Side-chain chemistry at a nanobody interface with a colicin-like cytotoxin

A polar protein loop poses a chemical problem for any binder. Its charges and backbone groups are already satisfied by water, so a partner that covers them must offer comparable hydrogen bonds and a close fit. Here such a loop belongs to a colicin E3/pyocin S6 family cytotoxin from the Terrabacteria group, possibly a single domain of it, and the binder is a nanobody. All structures and effects on binding are computed; none of these binders has been made or assayed.

Target sequence: MTHQLVNEAKANSESAGSRSTGYKPPPKSLESFPNAKVAPRKTPVQGGGGLRKRWKDPKGNIYEWDSQHGAVEKYNKNGKHLGEYDSVTGEQTKPADGTRKVEK

Starting nanobody: QVQLQESGGGLVQAGGSLRLSCAASGGTFSIYAMGWFRQAPGKEREFVAASYWKSGRTYYADSVRGRFTISRDNAKNTVYLEMNSLKPEDTAVYYCAAVEAPGDAIDSEDPYLFWGQGTQVTVSS

Folding the sequences together gives this model.
């Protein structure tokens, strides 16, 4: 899907033909988090239309797919945010945000 | 076992620069990331910077972003911390540390299993 809405590109104007959507589909499993298993979804997708894919590991950590960034958001067993991670490499890509929480 | 040895600490005037080194030996192929922490007298040890071994992605504490640069030399199993525009509040013992496994917060002490003895950095005003 090519999308041509962008008007911020006026200053740049150049790469409009290569613009893609922001949606990144969830993987079936988290390659660098092999003990995380699919779990019941709880968190609404921003803008509606469903719930975020979720996994949990034996320690109770919660992983939710961020389809905008193509990464997992990690939360502790109490739903407190622990950062954003690349699901394949396991590398932390964004720090924990103490204001973010999800339902257990 | 991975063993870590820091070097390059010393006394420097405010506004000056230092370069710290940390050589890893004894099992370096298992290293996932290496980082620097520091501890000032009477304070908790705090994260400074980290570099992922394979990708080279870097991660900095806000207090040092733009002044400090972490780099790695995979061939020498060494990480470096170039510290510029040093301030008296940068005075601390600096510790090198290593992570073996993915998936944990790189800016927390928890995933770091191997630690050096530390090297003193003193910034005079």

Numbering is sequential along each chain, not by an antibody convention. Swaps are always in the binder, and each design is built on and compared with the current lead, initially the starting nanobody. Its three recognition loops, CDR1 to CDR3, meet the target around Thr89, Gly90, Glu91 and Gln92, with further contacts to target Lys74, Tyr85 and Pro95.

Design 1. With p.Tyr52Thr/Ser55Lys/Asp104Met, predicted binding is greatly reduced. In CDR2, Tyr52 lies against target Glu91 and hydrogen-bonds to the Gln92 backbone, while Ser55 bonds to Glu91. In CDR3, Asp104 forms a salt bridge with target Lys74. All three side chains change at once and no reliable complex emerges, so the blame cannot be divided.

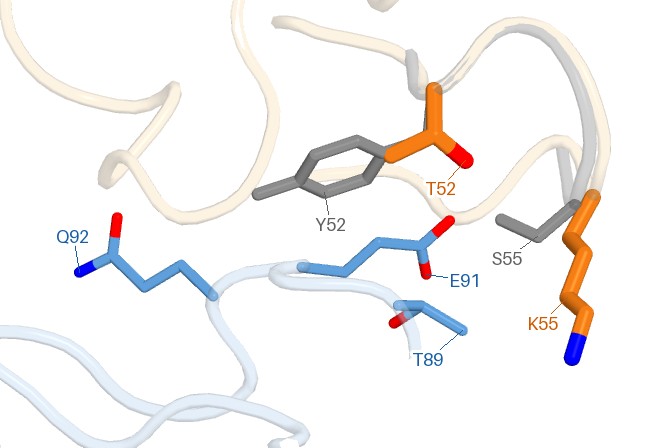
The p.Tyr52Thr/Ser55Lys swaps are overlaid on the earlier pose near target Thr89, Glu91 and Gln92, with old side chains gray, new ones orange and target residues blue. Here and below, any dashes link polar atoms that lie close in one sampled model; a bond that most other predictions lack is treated as absent in the text.

Design 2. The combination p.Tyr59Arg/Pro102Glu/Ile106Val is predicted to be strongly deleterious. Tyr59 of CDR2 rests on target Gln92 and Pro95. In CDR3, Pro102 grazes target Ser32, Thr89 and Gly90, and the Ile106 backbone bonds to target Gln92. The variant's placement is uncertain; losing a flat ring and adding two charges may both contribute.

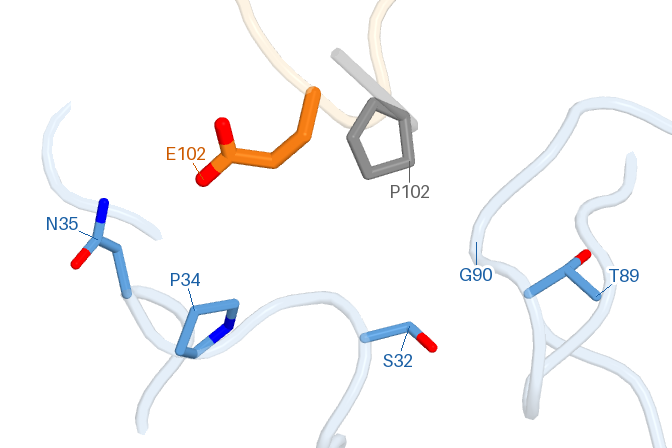
The p.Pro102Glu swap is shown near target Ser32, Thr89 and Gly90.

Design 3. For p.Tyr52Phe/Asp107Asn, the modelled interface deteriorates sharply, and no dependable pose remains. Phenylalanine keeps the ring but lacks the hydroxyl with which Tyr52 presumably reaches the target's Gln92 backbone. Asp107 of CDR3 only brushes target Gln92 and Pro95, yet the loss of its charge could also matter.

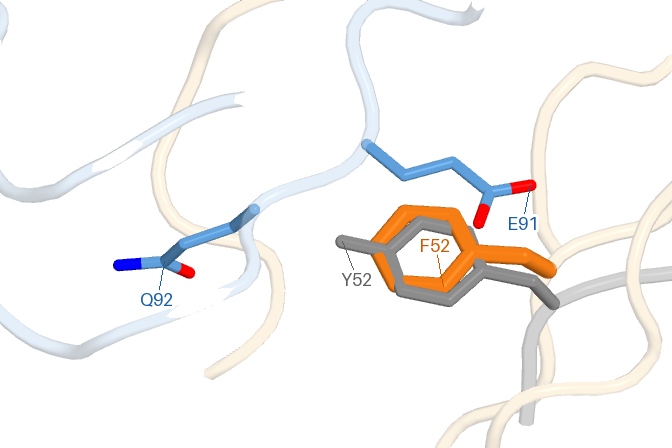
The p.Tyr52Phe swap appears beside target Glu91 and Gln92.

Design 4. The pair p.Tyr32Phe/Pro102Lys is superior by the score and becomes the current lead. In CDR1, Tyr32 hydrogen-bonds to the target backbone at Thr89, Gly90 and Glu91; Phe32 instead packs against Gly90 and Glu91. Glycine, having no side chain, lets a ring approach closely. Lys102 makes the same faint contacts as proline, and binder Tyr59 gains a bond to the target's Lys94 backbone. Neither swap can be credited alone.

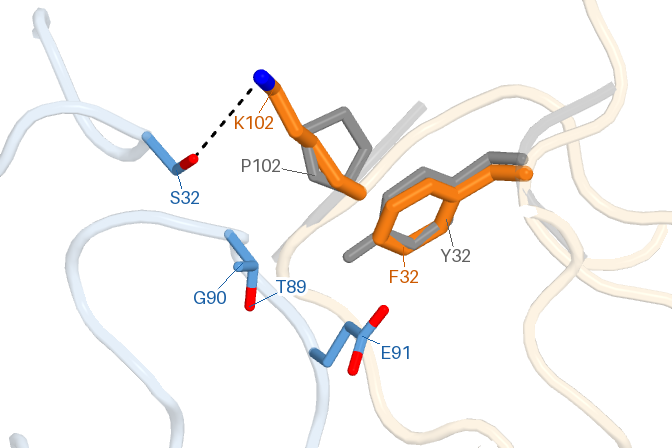
The p.Tyr32Phe/Pro102Lys swaps are drawn with target Ser32, Thr89, Gly90 and Glu91.

Design 5. Predicted binding is much reduced by p.Tyr59Phe/Gly103Asp, and the complex becomes uncertain. Phenylalanine removes the hydroxyl that probably bonds Tyr59 to the target's Lys94 backbone. Gly103 in CDR3 uses its own backbone to bond to target Lys74 and Gly90, and so close an approach may leave no room for a side chain.

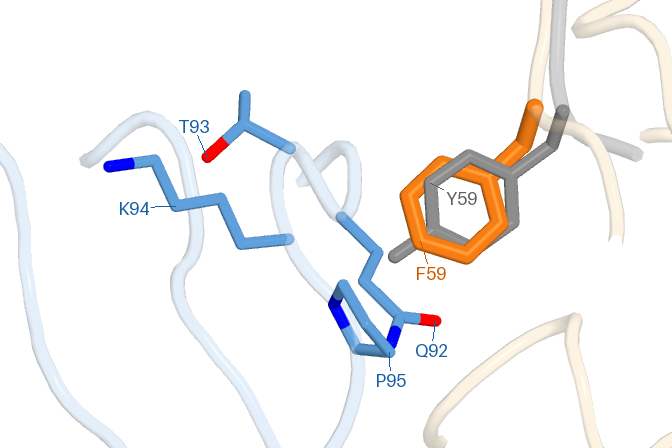
The p.Tyr59Phe swap sits alongside target Gln92, Thr93, Lys94 and Pro95.

Design 6. The set p.Arg57Lys/Ile106Val/Asp107Trp is predicted to be very harmful. Arg57 in CDR2 forms a salt bridge with target Glu91; lysine retains the charge but not the broad, flat hydrogen-bonding group. Meanwhile, two CDR3 residues beside target Gln92 change size, one greatly. Without a trustworthy pose, these possible causes stay entangled.

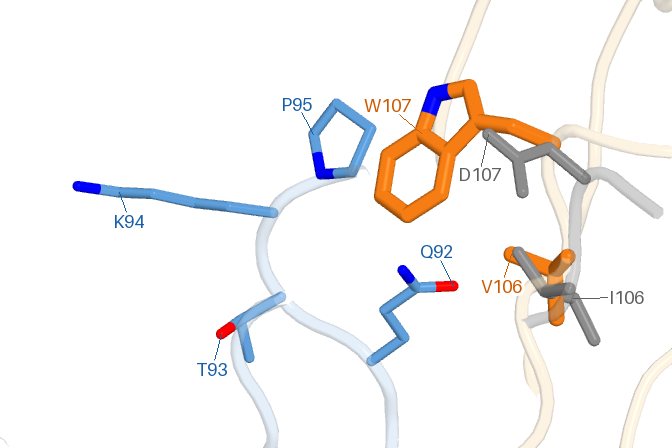
The p.Ile106Val/Asp107Trp swaps are shown against the target from Gln92 to Pro95.

Design 7. With p.Tyr52Ile/Tyr59Trp/Lys102His, the design is far inferior by the score. The two tyrosines together cover target Glu91, Gln92, Lys94 and Pro95, each bonding to the backbone, while Lys102 makes only glancing contact. One ring disappears and the other grows, which may spoil the fit, although no convincing complex is available to show how.

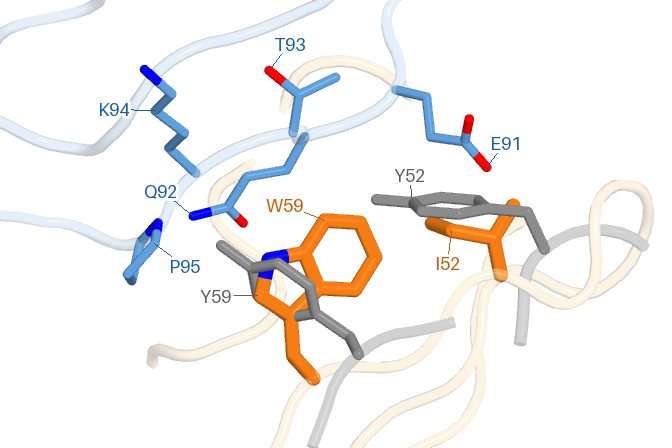
The p.Tyr52Ile/Tyr59Trp swaps face the target stretch from Glu91 to Pro95.

Design 8. The swaps p.Ile106Val/Asp107Asn are predicted to be deleterious. The backbone hydrogen bond from Ile106 to target Gln92 dwindles to a light touch with valine, and Asn107 loses the slight contact that aspartate makes with target Pro95. Valine has the same backbone atoms as isoleucine, so the inference is that these side chains help position the loop.

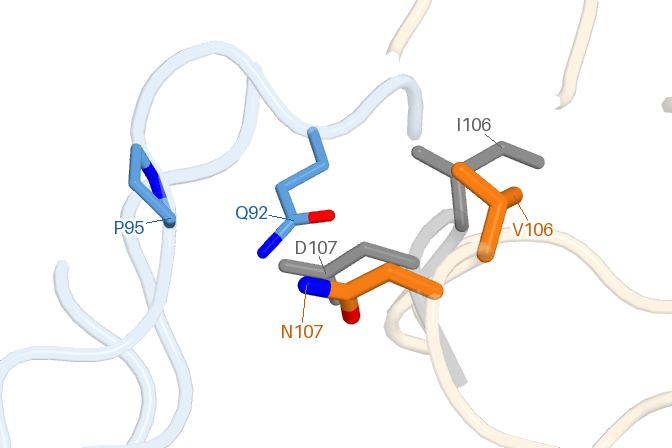
The p.Ile106Val/Asp107Asn swaps are pictured with target Gln92 and Pro95.

Design 9. The modelled interface deteriorates severely with p.Tyr52Phe/Tyr59Lys/Ala105Leu. Both tyrosine hydroxyls near the target backbone are gone, and leucine adds bulk in CDR3 where the Ala105 backbone bonds to target Tyr85. The binder has no well-defined placement. This echoes design 3, but again phenylalanine at 52 is not tested alone.

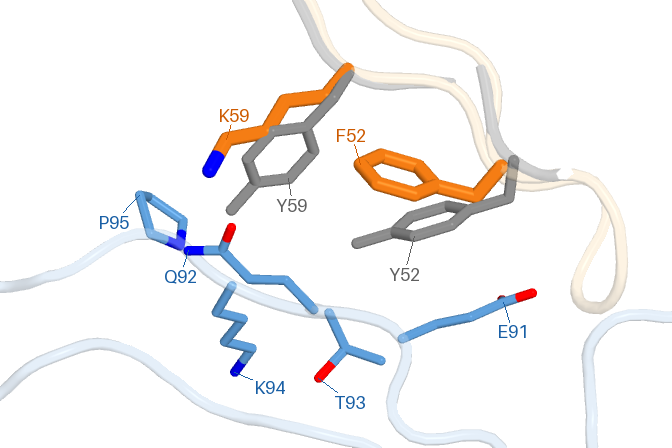
The p.Tyr52Phe/Tyr59Lys swaps are overlaid on the earlier pose beside target Glu91 to Pro95.

Design 10. For p.Phe32Leu/Arg57Gln, predicted binding is heavily reduced, with no credible pose. Leucine is hydrophobic but lacks the flat face that Phe32 lays on target Gly90 and Glu91. Glutamine can hydrogen-bond but cannot replace the salt bridge from Arg57 to target Glu91. Either loss could loosen the hold on the loop.

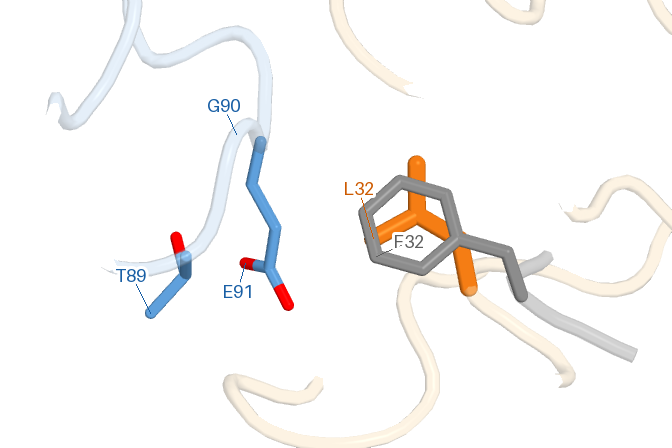
The p.Phe32Leu swap lies next to target Thr89, Gly90 and Glu91.

Design 11. The trio p.Trp53Val/Asp104Val/Ala105Pro is predicted to be beneficial, and all three swaps enter the current lead. Position 53 in CDR2 has no lasting target contact before or after. Val104 and Pro105 only skim target Tyr85 and Gln92, giving up the salt bridge to Lys74 and the bond to Tyr85, while binder Tyr59 gains a bond to the target's Thr93 backbone. Proline may stiffen CDR3, and an exposed salt bridge can be worth little, but the contacts do not settle the cause.

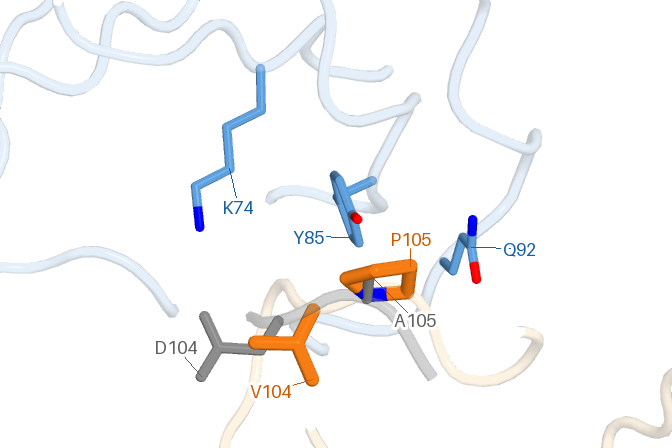
The p.Asp104Val/Ala105Pro swaps are shown with target Lys74, Tyr85 and Gln92.

Design 12. The changes p.Gly103Ala/Ile106Leu/Asp107Pro are predicted to be highly harmful and leave the pose unresolved. Gly103 and Ile106 supply backbone bonds to target Lys74, Gly90 and Gln92. A methyl group at 103, altered branching at 106 or a rigid proline at 107 could each distort that arrangement.

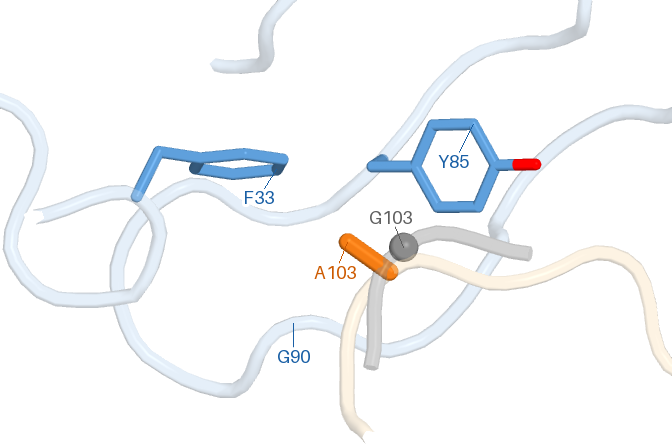
The p.Gly103Ala swap is drawn among target Phe33, Tyr85 and Gly90.

Design 13. The set p.Val99Leu/Glu100Ile/Pro111Asp is predicted to be about neutral, so the current lead stays. None of these CDR3 positions keeps steady contact with the target in either version, which fits their tolerance of altered size and charge.

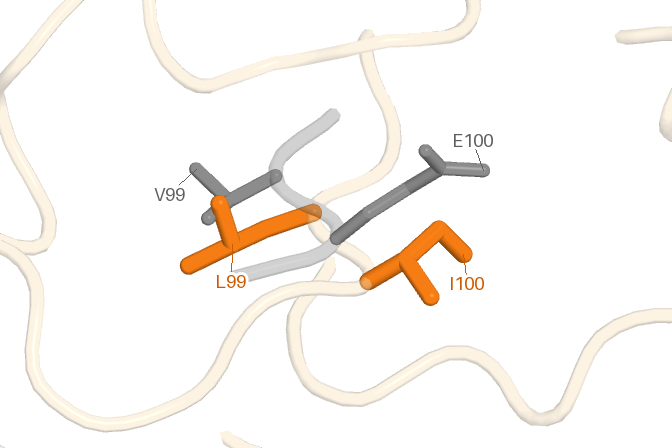
The p.Val99Leu/Glu100Ile swaps are shown, with no target residue near enough to draw.

Design 14. The pair p.Tyr52Thr/Arg57Ile is markedly inferior by the score. Thr52 still touches target Glu91 but loses the packing and hydrogen bond at Gln92. In the current lead Arg57 rests on target Thr93, as does its replacement. The backbones of binder Val53, Lys54 and Ser55 gain bonds to target Glu91, but binder Phe32 leaves Gly90 and Glu91. The new bonds apparently do not make up for the lost aromatic contacts.

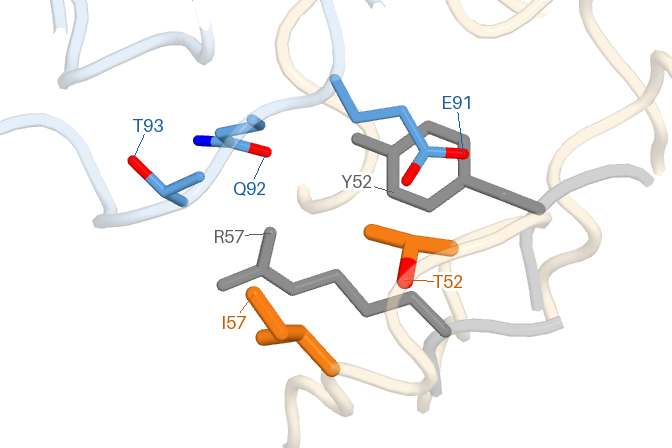
The p.Tyr52Thr/Arg57Ile swaps appear with target Glu91, Gln92 and Thr93.

Design 15. Predicted binding is improved by p.Val99Leu/Ala101Glu/Leu113Ala, which becomes the current lead. These CDR3 residues have no persistent target contact, old or new, and binder Tyr59 even loses its bond to the target's Thr93 backbone. The contacts do not explain the gain; an indirect effect on loop shape is possible.

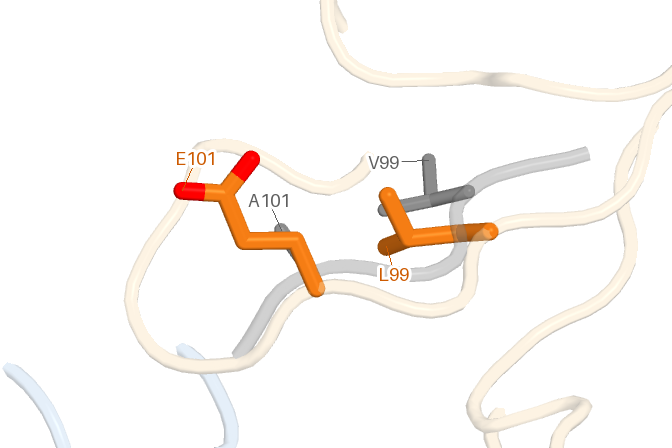
The p.Val99Leu/Ala101Glu swaps are pictured, with no target residue within drawing range.

Design 16. With p.Tyr52Trp/Ser55Arg/Tyr59Val, the modelled interface improves, giving a new current lead. Trp52 packs on target Glu91 and Gln92 without tyrosine's hydrogen bond, and Arg55 merely grazes target Thr89 and Glu91, where serine bonds to Glu91. Tyr59's bond to the target's Gln92 backbone gives way to Val59 packing on Gln4 and Leu5 of the target's N-terminal helix. Binder Arg57 gains a salt bridge to Glu8 there, and the backbones of binder Thr58 and Tyr60 bond to Gln4. Engaging this second surface plausibly explains the gain, though no swap is isolated.

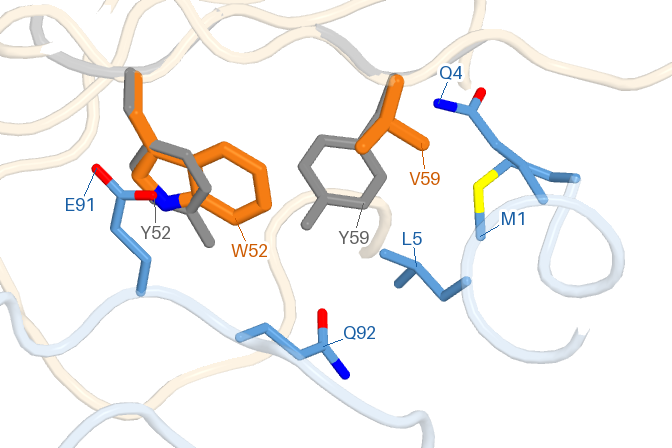
The p.Tyr52Trp/Tyr59Val swaps are shown near target Gln4, Leu5, Glu91 and Gln92, with the old binder overlaid on the new pose.

Design 17. The swaps p.Trp52His/Val59Pro are predicted to be severely deleterious, and no reliable pose is found. Histidine offers a smaller, more polar ring to target Glu91 and Gln92. Proline, replacing the valine against target Gln4 and Leu5, may distort the strand whose neighbouring backbone groups hold Gln4.

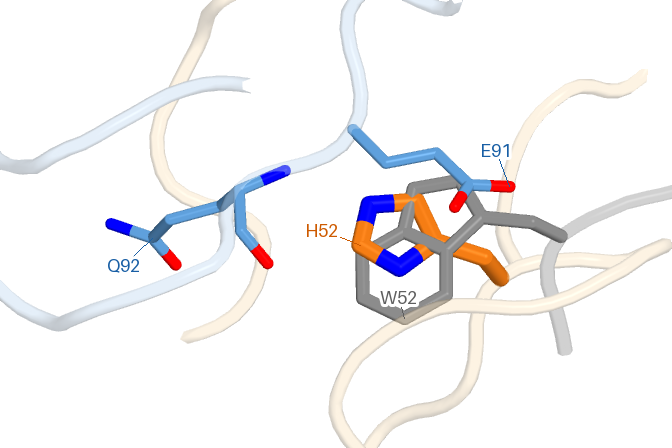
The p.Trp52His swap is drawn beside target Glu91 and Gln92.

Design 18. For p.Arg57Ile/Val59Met/Glu101Pro, predicted binding is drastically reduced and the placement is doubtful. Isoleucine can reproduce neither Arg57's salt bridges to target Glu8 and Glu91 nor any side-chain bond to the Gln92 backbone. Methionine may fit target Gln4 and Leu5 less well than valine, and proline at 101, though away from the target, could reshape CDR3.

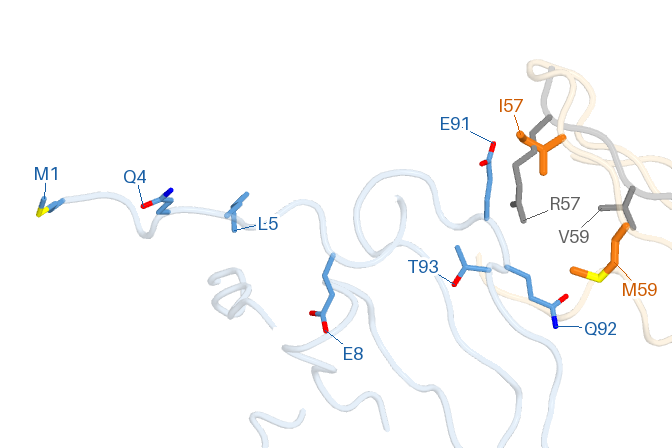
The p.Arg57Ile/Val59Met swaps are shown with target Gln4, Leu5, Glu8, Glu91 and Gln92.

Design 16 is the best overall, carrying its own swaps and those of designs 4, 11 and 15. It is far superior to the start by the score, and its interface is predicted with confidence.

Final nanobody: QVQLQESGGGLVQAGGSLRLSCAASGGTFSIFAMGWFRQAPGKEREFVAASWVKRGRTVYADSVRGRFTISRDNAKNTVYLEMNSLKPEDTAVYYCAALEEKGVPIDSEDPYAFWGQGTQVTVSS

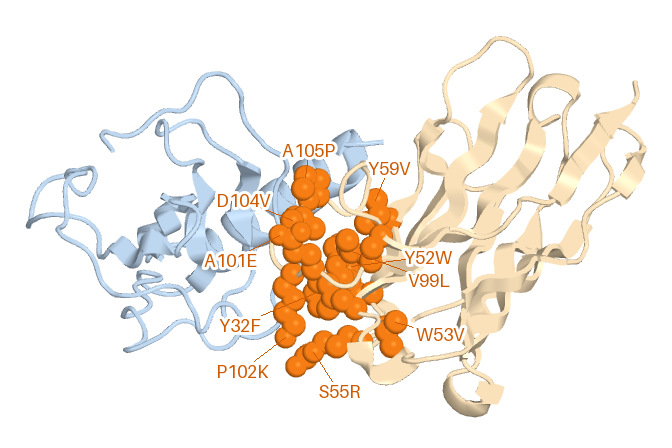
The whole final complex has the target in pale blue and the binder in pale orange, with side chains that differ from the start as orange spheres.

For this target, the predictions favor aromatic cover over the Thr89 to Gln92 loop, from binder Phe32 and a large ring at 52, ultimately tryptophan. They favor arginine at 57, bridging target Glu8 and Glu91, and compact valine at 59 against target Gln4 and Leu5. The backbones of binder Thr58 and Tyr60 hold that helix too, joined by framework Asp62 at target His3.

In CDR3, the favored arrangement keeps glycine at 103 and isoleucine at 106 for backbone bonds to target Lys74, Gly90 and Gln92. Binder Lys102 bonds to target Ser32 in the final model, and binder Asp107 packs on target Met1 and Thr2. Because swaps always come in groups, the cautions are inferences: avoid shrinking the rings at 32 and 52, replacing Arg57, adding a side chain at 103, or disturbing 106 and 107.